# A minibinder at the helix-and-loop surface of a Synergistota DNA-binding protein

An arginine projects from a helix of the target, a DNA-binding protein from Synergistota (possibly just one domain of it), offering a charged tip for pairing and a long stem for packing. Nonpolar side chains follow it along the helix, and a loop lies alongside.

Target sequence: MLSAASPILLTSTGRWSTMQRDGVKERIISQWLEKAEQDLKAAEALASGETFLYFPACFHAQQAVEKFLKALLTDLQVEFPKTHSIEYLIQLLKPHFPALPPVLLDAMDLSHFAVETRYPGDLPEPGREETLEAIQIAIKVKERVLEILGR

Starting minibinder, 70 residues: PGMTVDEFLDYLLNKFPDKAGATEEELAALIRAVIDEDEDWPNSDFFDAETLALIVAYIKSELEERARQR

Computed backbone of the complex, before any changes:
């Protein structure tokens, strides 16, 4: 957490430059979180009422989780490649926690929803219960990520 | 492979060492072009207008400071 009383405010030139970089980082984190929230809202809409578009809902739940994890990695200044692998992102996060929050381990169950293209004979359609569980995992990931980021 | 935010900002700074006199609009166009040529993420499409404005302001301020520290 940055505070107004930090040493950054006591020295002008070098600390002002550091404050600007932190501002850019904070904005980029906010963009990841905003895009993740859009995916989560899409998942919830697709799994509501009369639509019953369960695989697209699960895909968006998976996408939300990826973006929440990327927000954490950005905050920690950890390089990450263009990837849809939740497992890989979690591997990058592990060294930064004495114990990884259990909800982030549960998020690995969403990895198989990362495929945007499906062919006949691929995975069967998820049911309602599986879809709602994927959304609940994404919600719990959101809550934990926001808590870690102090938001 | 990607870059951290700090690495990304340093990368942009090092692309434009002689642009301390550039306007924010000129620098924004130069920065977008560099981002779009780079195969690393994020693309310029990732950054909203407010984020790009913060990046441009930082780069412009640093270039001006470097020009003063001869």
């Amino acid at each position: 957490m940055l505070s107004a009383a930090s040493p950054i405010l006591l020295t002008s030139t070098g600390r002002w430059s550091t404050m600007q970089r932190d501002g850019v980082k904070e904005r980029i984190i906010s963009q990841w979180l905003e895009k993740a929230e859009q995916d989560l809202k899409a998942a919830e809409a697709l799994a509501s009422g009369e639509t019953f578009l369960y695989f697209p809902a699960c895909f968006h739940a998976q996408q939300a989780v990826e973006k929440f994890l990327k927000a954490l990695l950005t905050d920690l200044q950890v390089e990450f490649p263009k990837t849809h692998s939740i497992e890989y992102l979690i591997q990058l996060l592990k060294p930064h926690f004495p114990a990884l929050p259990p909800v982030l381990l549960d998020a690995m169950d969403l990895s198989h929803f990362a495929v945007e293209t499906r062919y006949p004979g691929d995975l069967p359609e998820p049911g309602r219960e599986e879809t709602l569980e994927a959304i609940q995992i994404a919600i719990k990931v959101k809550e934990r990520v926001l808590e870690i980021l102090g938001r | 492979p990607g870059m951290t935010v700090d690495e990304f900002l340093d990368y942009l700074l090092n692309k434009f060492p002689d642009k301390a006199g550039a306007t924010e609009e000129e620098l924004a166009a130069l920065i977008r072009a560099v981002i779009d040529e780079d195969e690393d993420w994020p693309n310029s499409d990732f950054f909203d207008a407010e984020t790009l404005a913060l990046i441009v302001a930082y780069i412009k301020s640093e270039l001006e400071e470097r020009a003063r520290q001869r």

All structures and binding effects here come from computation, not from experiment. Each round makes one or more replacements in the parent, the best design up to that point. Target residues are always marked as the target's, and all others belong to the binder.

## Along the target helix, from R21 to K35

Round 1. Tell me if the combination of L9I, D10I and A57S compromises binding.

Prediction: Yes, severely, and the parent stays.

In the parent's first helix, L9 rests against target R21 and V24, and D10 forms a salt bridge with that arginine. A57, in helix 4, only grazes target Q20. The variant has no reliably modelled complex. Isoleucine cannot pair with a charge, so losing D10 is a plausible cause, though the other replacements may contribute.

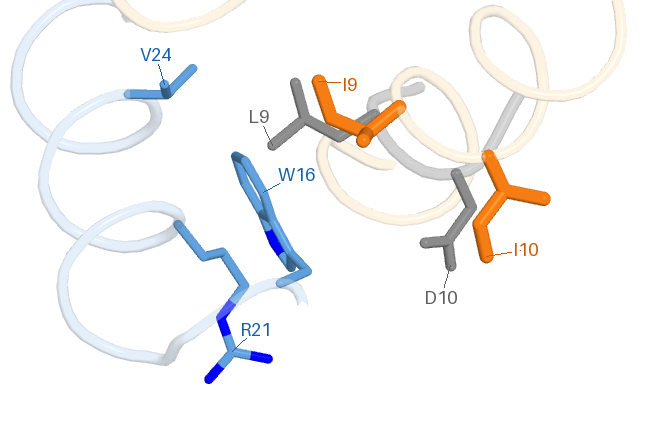
L9I and D10I near target W16, R21 and V24, with old side chains in gray, new ones in orange and target residues in blue. In every panel, a dashed line is a polar contact in that particular model; a bond that most other predictions lack is treated as absent in the text.

Round 2. What consequence do G2K, F46E and T51L have for binding?

Prediction: Binding becomes weaker, so none is kept.

F46, in helix 3, lies across target I28, Q31, W32 and K35. Glutamate keeps the backbone hydrogen bond to target Q31 but packs only against target K35, and neighboring F47 leaves target I28. In helix 4, L51 gives up threonine's hydrogen bonds to target R27 and Q31. Position 2 stays at the fringe of the target loop. The losses apparently outweigh new contacts, including P1 with target F80 and a salt bridge from E50 to target R27.

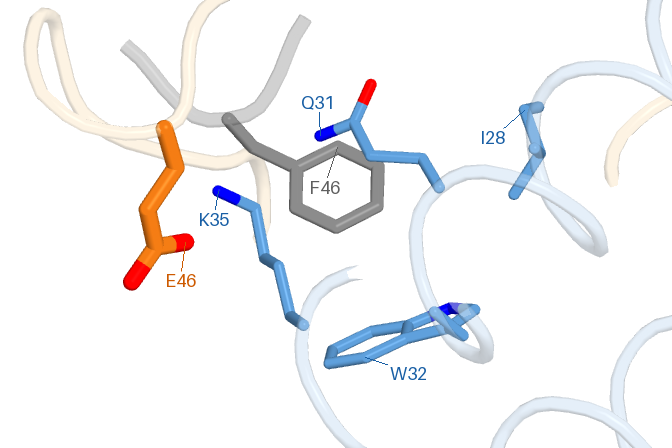
F46E beside target I28, Q31, W32 and K35.

Round 3. Is the set D6N, F8L and S61D an upgrade?

Prediction: Yes, an upgrade, and all three pass into the new parent.

In helix 1, N6 trades aspartate's salt bridge with target R21 for a hydrogen bond, and makes a backbone hydrogen bond with target Q77 as V5 loses one. In helix 4, D61 hydrogen-bonds to target Q20, which serine only brushed, and E50 gains a salt bridge to target R27. Position 8 has no lasting target contact either way. The added polar contacts may explain the gain, but no single replacement can claim it.

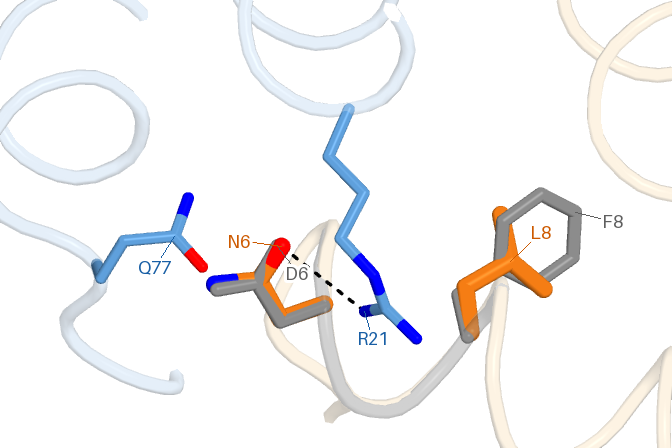
D6N and F8L, shown with target R21 and Q77.

Round 4. What is the effect of N6L, T51D and E62Q on binding?

Prediction: Negative, and strongly so. The parent stands.

All three original residues make hydrogen bonds: N6 with target R21 and Q77, T51 with target Q31, and E62, in helix 4, with target S17. Leucine's side chain cannot hydrogen-bond, and the other replacements shift charge along helix 4. No dependable bound arrangement emerges to show which matters most.

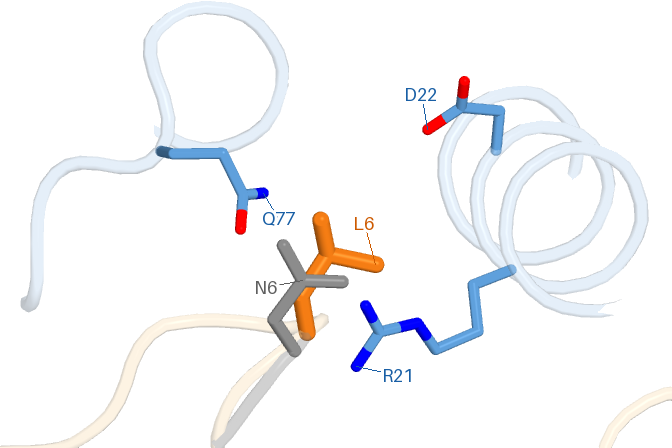
N6L among target R21, D22 and Q77.

Round 5. Before T51V goes on the order sheet, does it hurt binding?

Prediction: Yes, binding suffers, and threonine stays.

Valine has nearly the shape of threonine, with a methyl in place of the hydroxyl. It still leans on target R27 and also reaches target I28, but the hydrogen bond to target Q31 disappears and F46 slips off target I28. This isolated change suggests that the hydroxyl is worth more here than extra nonpolar surface.

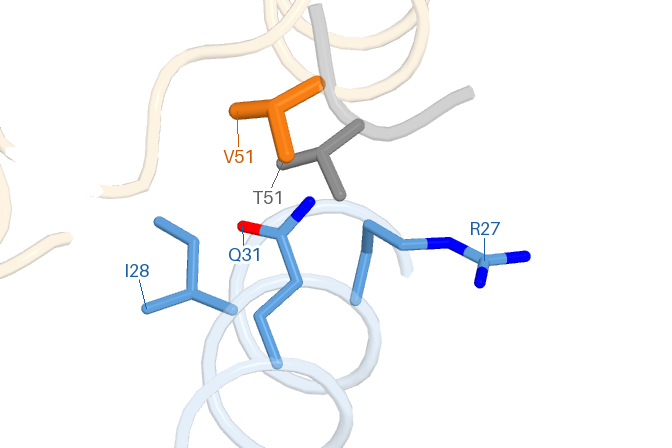
T51V facing target R27, I28 and Q31.

## Binder helices 1 and 4 around target V24

Round 6. Can I order V5T, L9I and L54V without worrying about losing binding?

Prediction: No, binding likely drops, so the parent is retained.

V5, in helix 1, nestles against target V24, K25 and I28. Threonine gains a hydrogen bond to target Q77 but lets go of target V24. I9 keeps leucine's partners, while V54, in helix 4, touches target V24 as well as target R27. Elsewhere, hydrogen bonds from N6 to target R21 and from D61 to target Q20 vanish, and I55 leaves target V24, hinting that the helices sit less well.

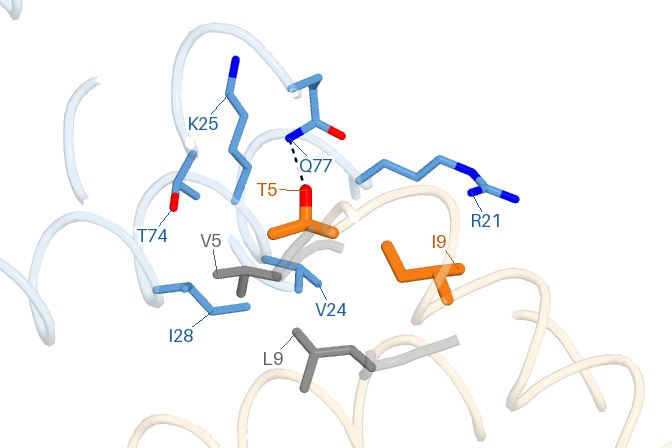
V5T and L9I with target R21, V24, K25, I28, T74 and Q77.

Round 7. Tell me if L9I, F47L and L54I together compromise binding.

Prediction: Yes, binding is badly compromised, and the set is dropped.

Loop residue F47 reaches target I28, whereas the smaller leucine finds no steady partner. Both isoleucines keep the contacts of the leucines they replace, yet V5 loses target K25 and N6 loses its hydrogen bonds to target R21. Isoleucine branches close to the backbone and suits helices less well than leucine, which may add to the cost of removing the ring.

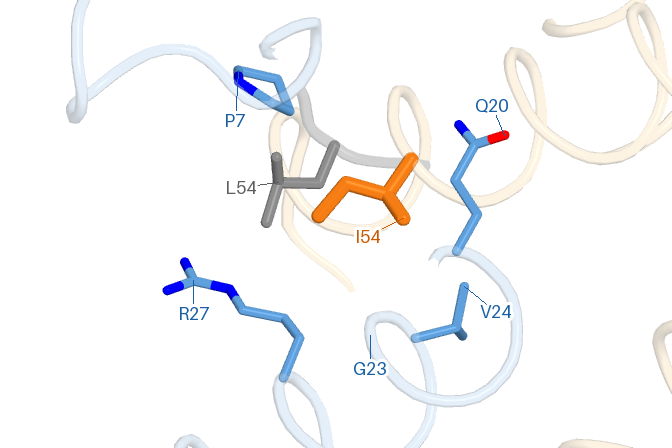
L54I near target Q20, G23, V24 and R27.

Round 8. What consequence does Y58F have for binding to the target?

Prediction: Binding becomes stronger, and F58 joins the parent.

Either ring, projecting from helix 4, lies against target S17, Q20 and R21. The only contact lost is tyrosine's hydrogen bond to target R21. A hydroxyl must shed water to enter an interface, and this bond may not repay that cost. Compare round 5, where removing a hydroxyl has the opposite predicted effect.

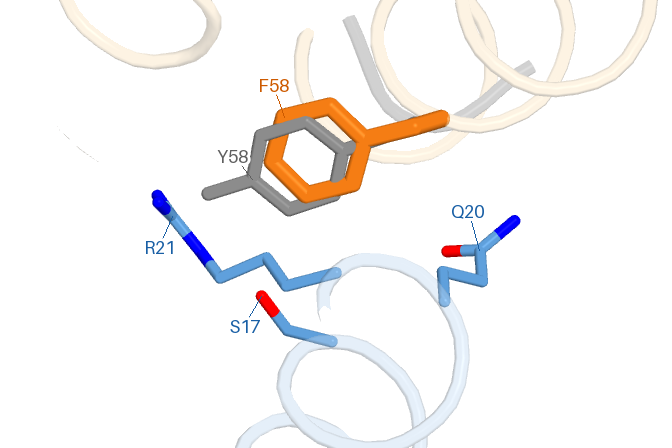
Y58F against target S17, Q20 and R21.

## The target loop and the patch around target W32

Round 9. Is M3H an upgrade?

Prediction: No, more of a sidegrade, and the parent keeps methionine.

Position 3 lies in the binder's opening loop. Methionine makes no persistent target contact, and histidine merely skims target E79 and F80, probably too lightly to matter.

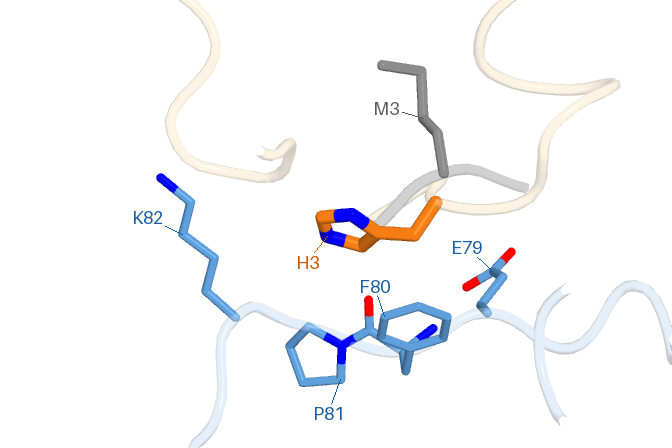
M3H beside target E79, F80, P81 and K82.

Round 10. What is the effect of M3H, R32Q and F46V on binding?

Prediction: Positive. The variant becomes the parent.

H3 remains peripheral, and position 32, in helix 2, has no steady target contact before or after. V46 retains packing with target Q31 and W32 but not target I28 and K35. F47 also leaves target I28, and backbone hydrogen bonds from positions 46 and 48 to target Q31 go. In exchange, P42 settles onto target F80, P81 and K82. The smaller valine may let helix 3 approach that loop, although R32Q could contribute indirectly.

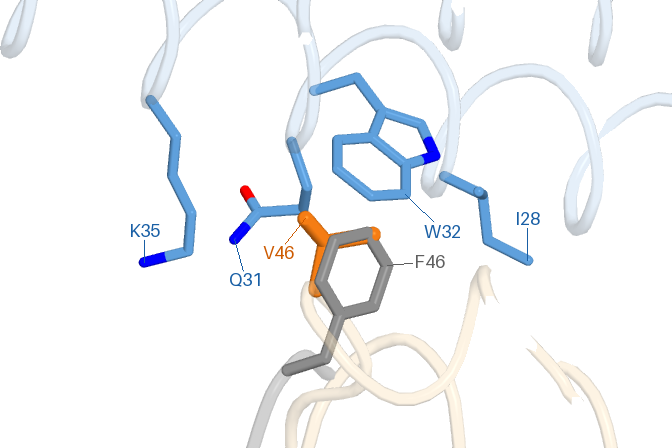
F46V next to target I28, Q31, W32 and K35.

Round 11. Before I put N43L, L54E and F58Y on the order sheet, do they hurt binding?

Prediction: Yes, binding suffers greatly. None is carried forward.

N43, in helix 3, hydrogen-bonds to target W32 and T74. Leucine packs against target I28, W32 and F80 but cannot supply those bonds. E54 leaves target V24 and forms a salt bridge with target R27 while D48 loses its own, perhaps through competition. F58Y undoes the favorable replacement of round 8, so each change has a plausible cost.

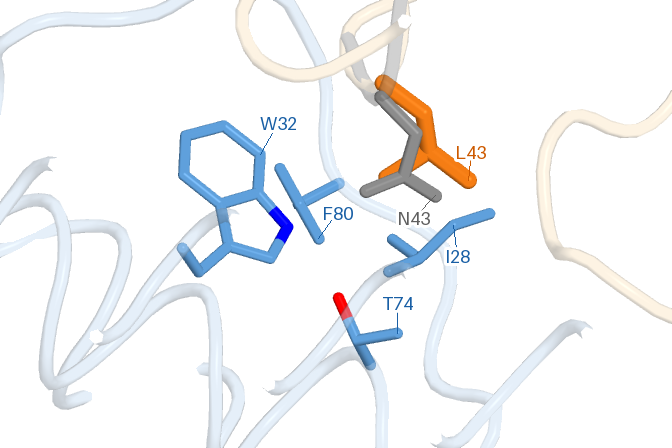
N43L among target I28, W32, T74 and F80.

## From target Q20 across to target K82

Round 12. Can I order A57K without worrying about losing binding?

Prediction: Yes, binding should hold steady, though with no gain the parent keeps alanine.

Like alanine, lysine at this helix 4 position only grazes target Q20, and its long side chain presumably extends into water. D61 loses a hydrogen bond to target W16 at little apparent cost.

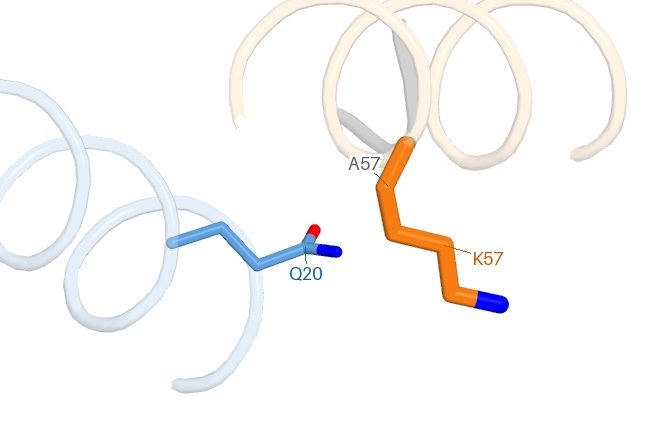
A57K near target Q20.

Round 13. Tell me if N6W, V46Q and D48Y compromise binding.

Prediction: Yes, heavily, and the parent is unchanged.

Tryptophan puts a bulky ring where N6 bonds with target R21 and Q77. Glutamine puts a polar group where V46 meets target Q31 and W32. Tyrosine removes the charge that pairs loop residue D48 with target R27. The variant cannot be placed on the target with confidence, so crowding and lost pairing remain conjectures.

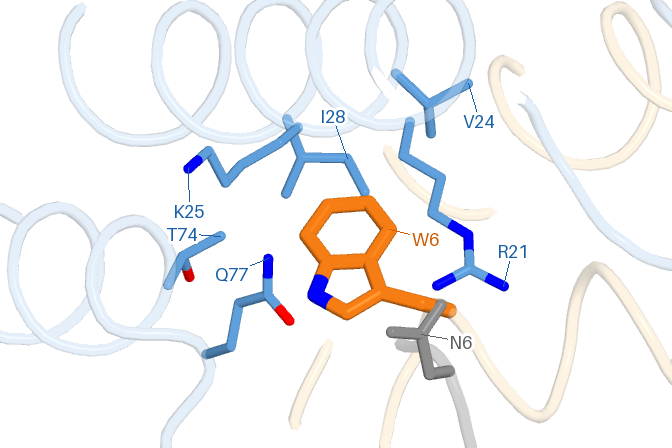
N6W with target R21, V24, K25, I28, T74 and Q77.

Round 14. What consequence do T4F, N43L and D45W have for binding?

Prediction: Binding becomes much weaker, and the set is discarded.

In the parent, T4 in the opening loop lies along target Q77, V78 and E79. In helix 3, N43 bonds to target W32 and T74, and D45 forms a salt bridge with target K82. Larger, hydrophobic side chains probably suit these polar partners poorly, but no trustworthy complex is available to apportion the loss.

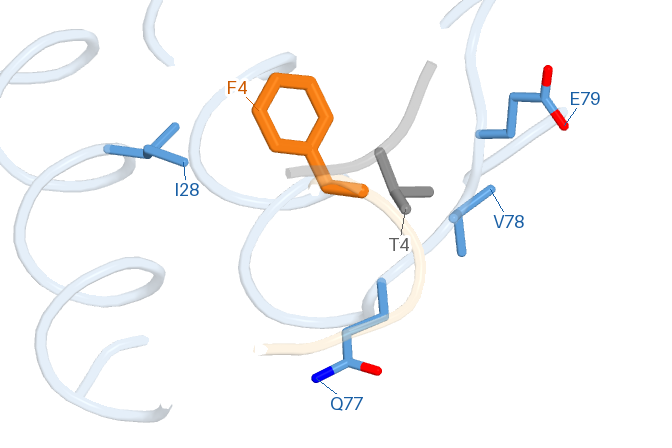
T4F beside target I28, Q77, V78 and E79.

Round 15. Is P42F an upgrade?

Prediction: No, a steep downgrade, so proline stays.

P42 fits against target F80, P81 and K82, whereas phenylalanine hardly reaches even the lysine. W41 and N43 both lose target I28, and N43 loses its hydrogen bond to target W32. Proline's compact ring restrains the backbone at the start of helix 3, so it probably positions its neighbors as well as making contacts of its own.

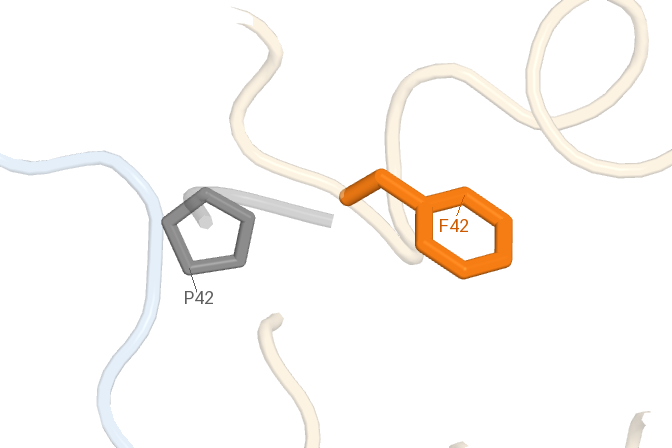
P42F, with the old binder laid onto the new pose and no target residue close enough to be drawn.

Round 16. How do V5Q, D10A and E39L affect binding?

Prediction: Negatively, by a wide margin. The parent remains.

Glutamine brings a longer, polar side chain to the spot where V5 meets target V24 and K25. Alanine removes the salt bridge from D10 to target R21. Loop residue E39 has a backbone hydrogen bond with target K82, whose fate is unknown because no convincing complex results. Round 1 also removes D10 and ends this way, which implicates that acid without isolating it.

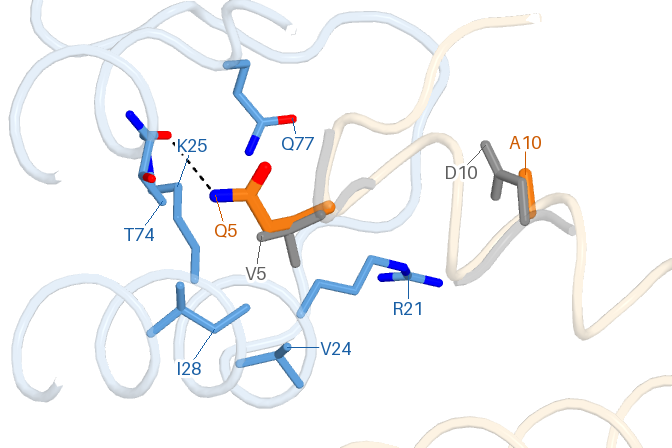
V5Q and D10A with target R21, V24, K25, I28, T74 and Q77.

## Binder helix 4 and the loop leading into it

Round 17. Before D48E goes on the order sheet, tell me: does it hurt binding?

Prediction: Yes, binding suffers, and aspartate is kept.

Both acids form a salt bridge with target R27, and both hydrogen-bond to and rest on target Q31. Elsewhere, T51 gains a hydrogen bond to target Q31, while N6 loses one to target R21 and gains packing with target Q77. These contacts do not clearly explain the drop, though the longer side chain may cost more to hold in place.

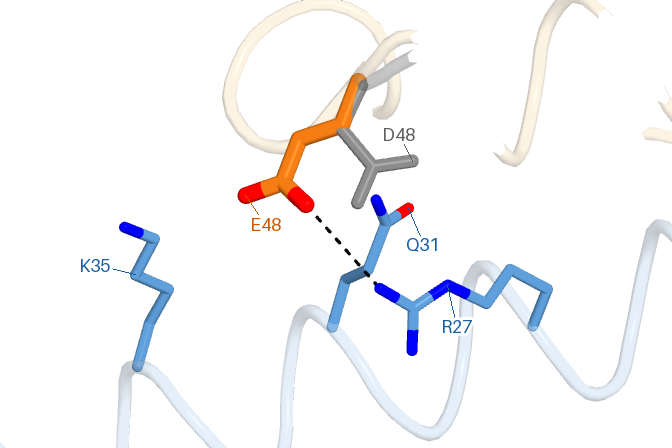
D48E near target R27, Q31 and K35.

Round 18. Can I order D45M, E62F and E65I without fear of losing binding?

Prediction: No, binding likely drops sharply, and none is adopted.

Three acids become hydrophobic, removing the groups that link D45 to target K82 and E62 to target S17. E65, farther along helix 4, has no stable target contact in the parent. The variant's placement is uncertain, but losing those links and some attraction to the site's basic residues is a reasonable explanation.

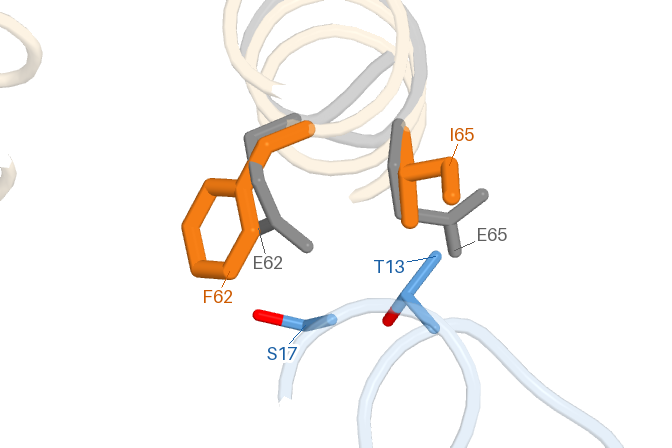
E62F and E65I near target T13 and S17, with the variant laid onto the earlier design's pose.

Round 19. Tell me if L54K compromises binding.

Prediction: No, binding is essentially intact, and the parent keeps leucine.

Lysine lies against target V24 and R27 just as leucine does, although N6 loses its hydrogen bond to target R21. Its long hydrocarbon stem can probably stand in for leucine. Valine, isoleucine and glutamate appear here only alongside other replacements, so the losses in those rounds cannot be pinned on position 54.

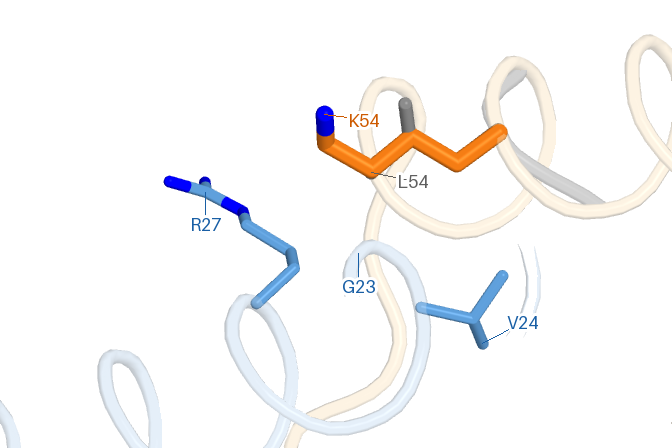
L54K beside target G23, V24 and R27.

## The whole interface

The best design is the one from round 10, which carries M3H, D6N, F8L, R32Q, F46V, Y58F and S61D. It is predicted to bind far better than the start, with a confidently modelled interface.

Final sequence: PGHTVNELLDYLLNKFPDKAGATEEELAALIQAVIDEDEDWPNSDVFDAETLALIVAFIKDELEERARQR

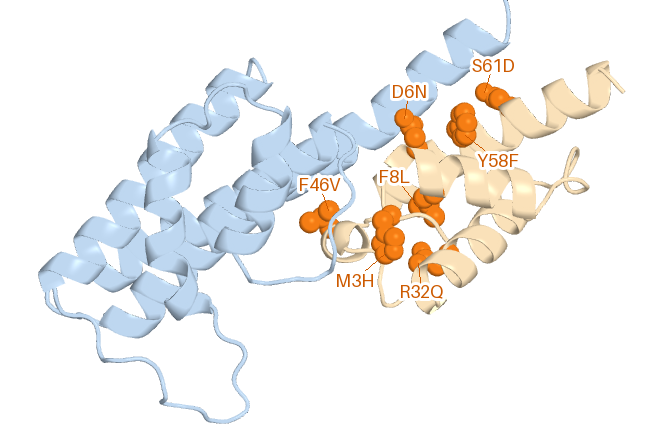
The final complex, with the target in pale blue, the binder in pale orange and side chains that differ from the start as orange spheres.

Single replacements give the firmest guidance. The predictions favor proline at 42 against the target loop, phenylalanine over tyrosine at 58 beside target R21, aspartate over glutamate at 48 facing target R27 and Q31, and threonine over valine at 51. That last preference comes from an earlier parent, and in the final model T51 packs against target I28 without the hydrogen bond to target Q31.

Grouped replacements and modelled contacts suggest the rest. The predictions favor nonpolar packing from V5, L9 and I55 along the target helix, a compact V46 by target W32, and leucine or lysine at 54. Around these they favor matched polar partners: N6 and D10 for target R21, N43 for target W32 and T74, D45 for target K82, and D61 and E62 for target W16, S17 and Q20. Positions 3 and 57 tolerate the replacements tried.

L9I appears only in sets predicted to weaken binding, so it deserves caution. Above all, the predictions disfavor putting a large ring in place of P42, or exchanging the binder's paired acids and asparagines for hydrophobic side chains.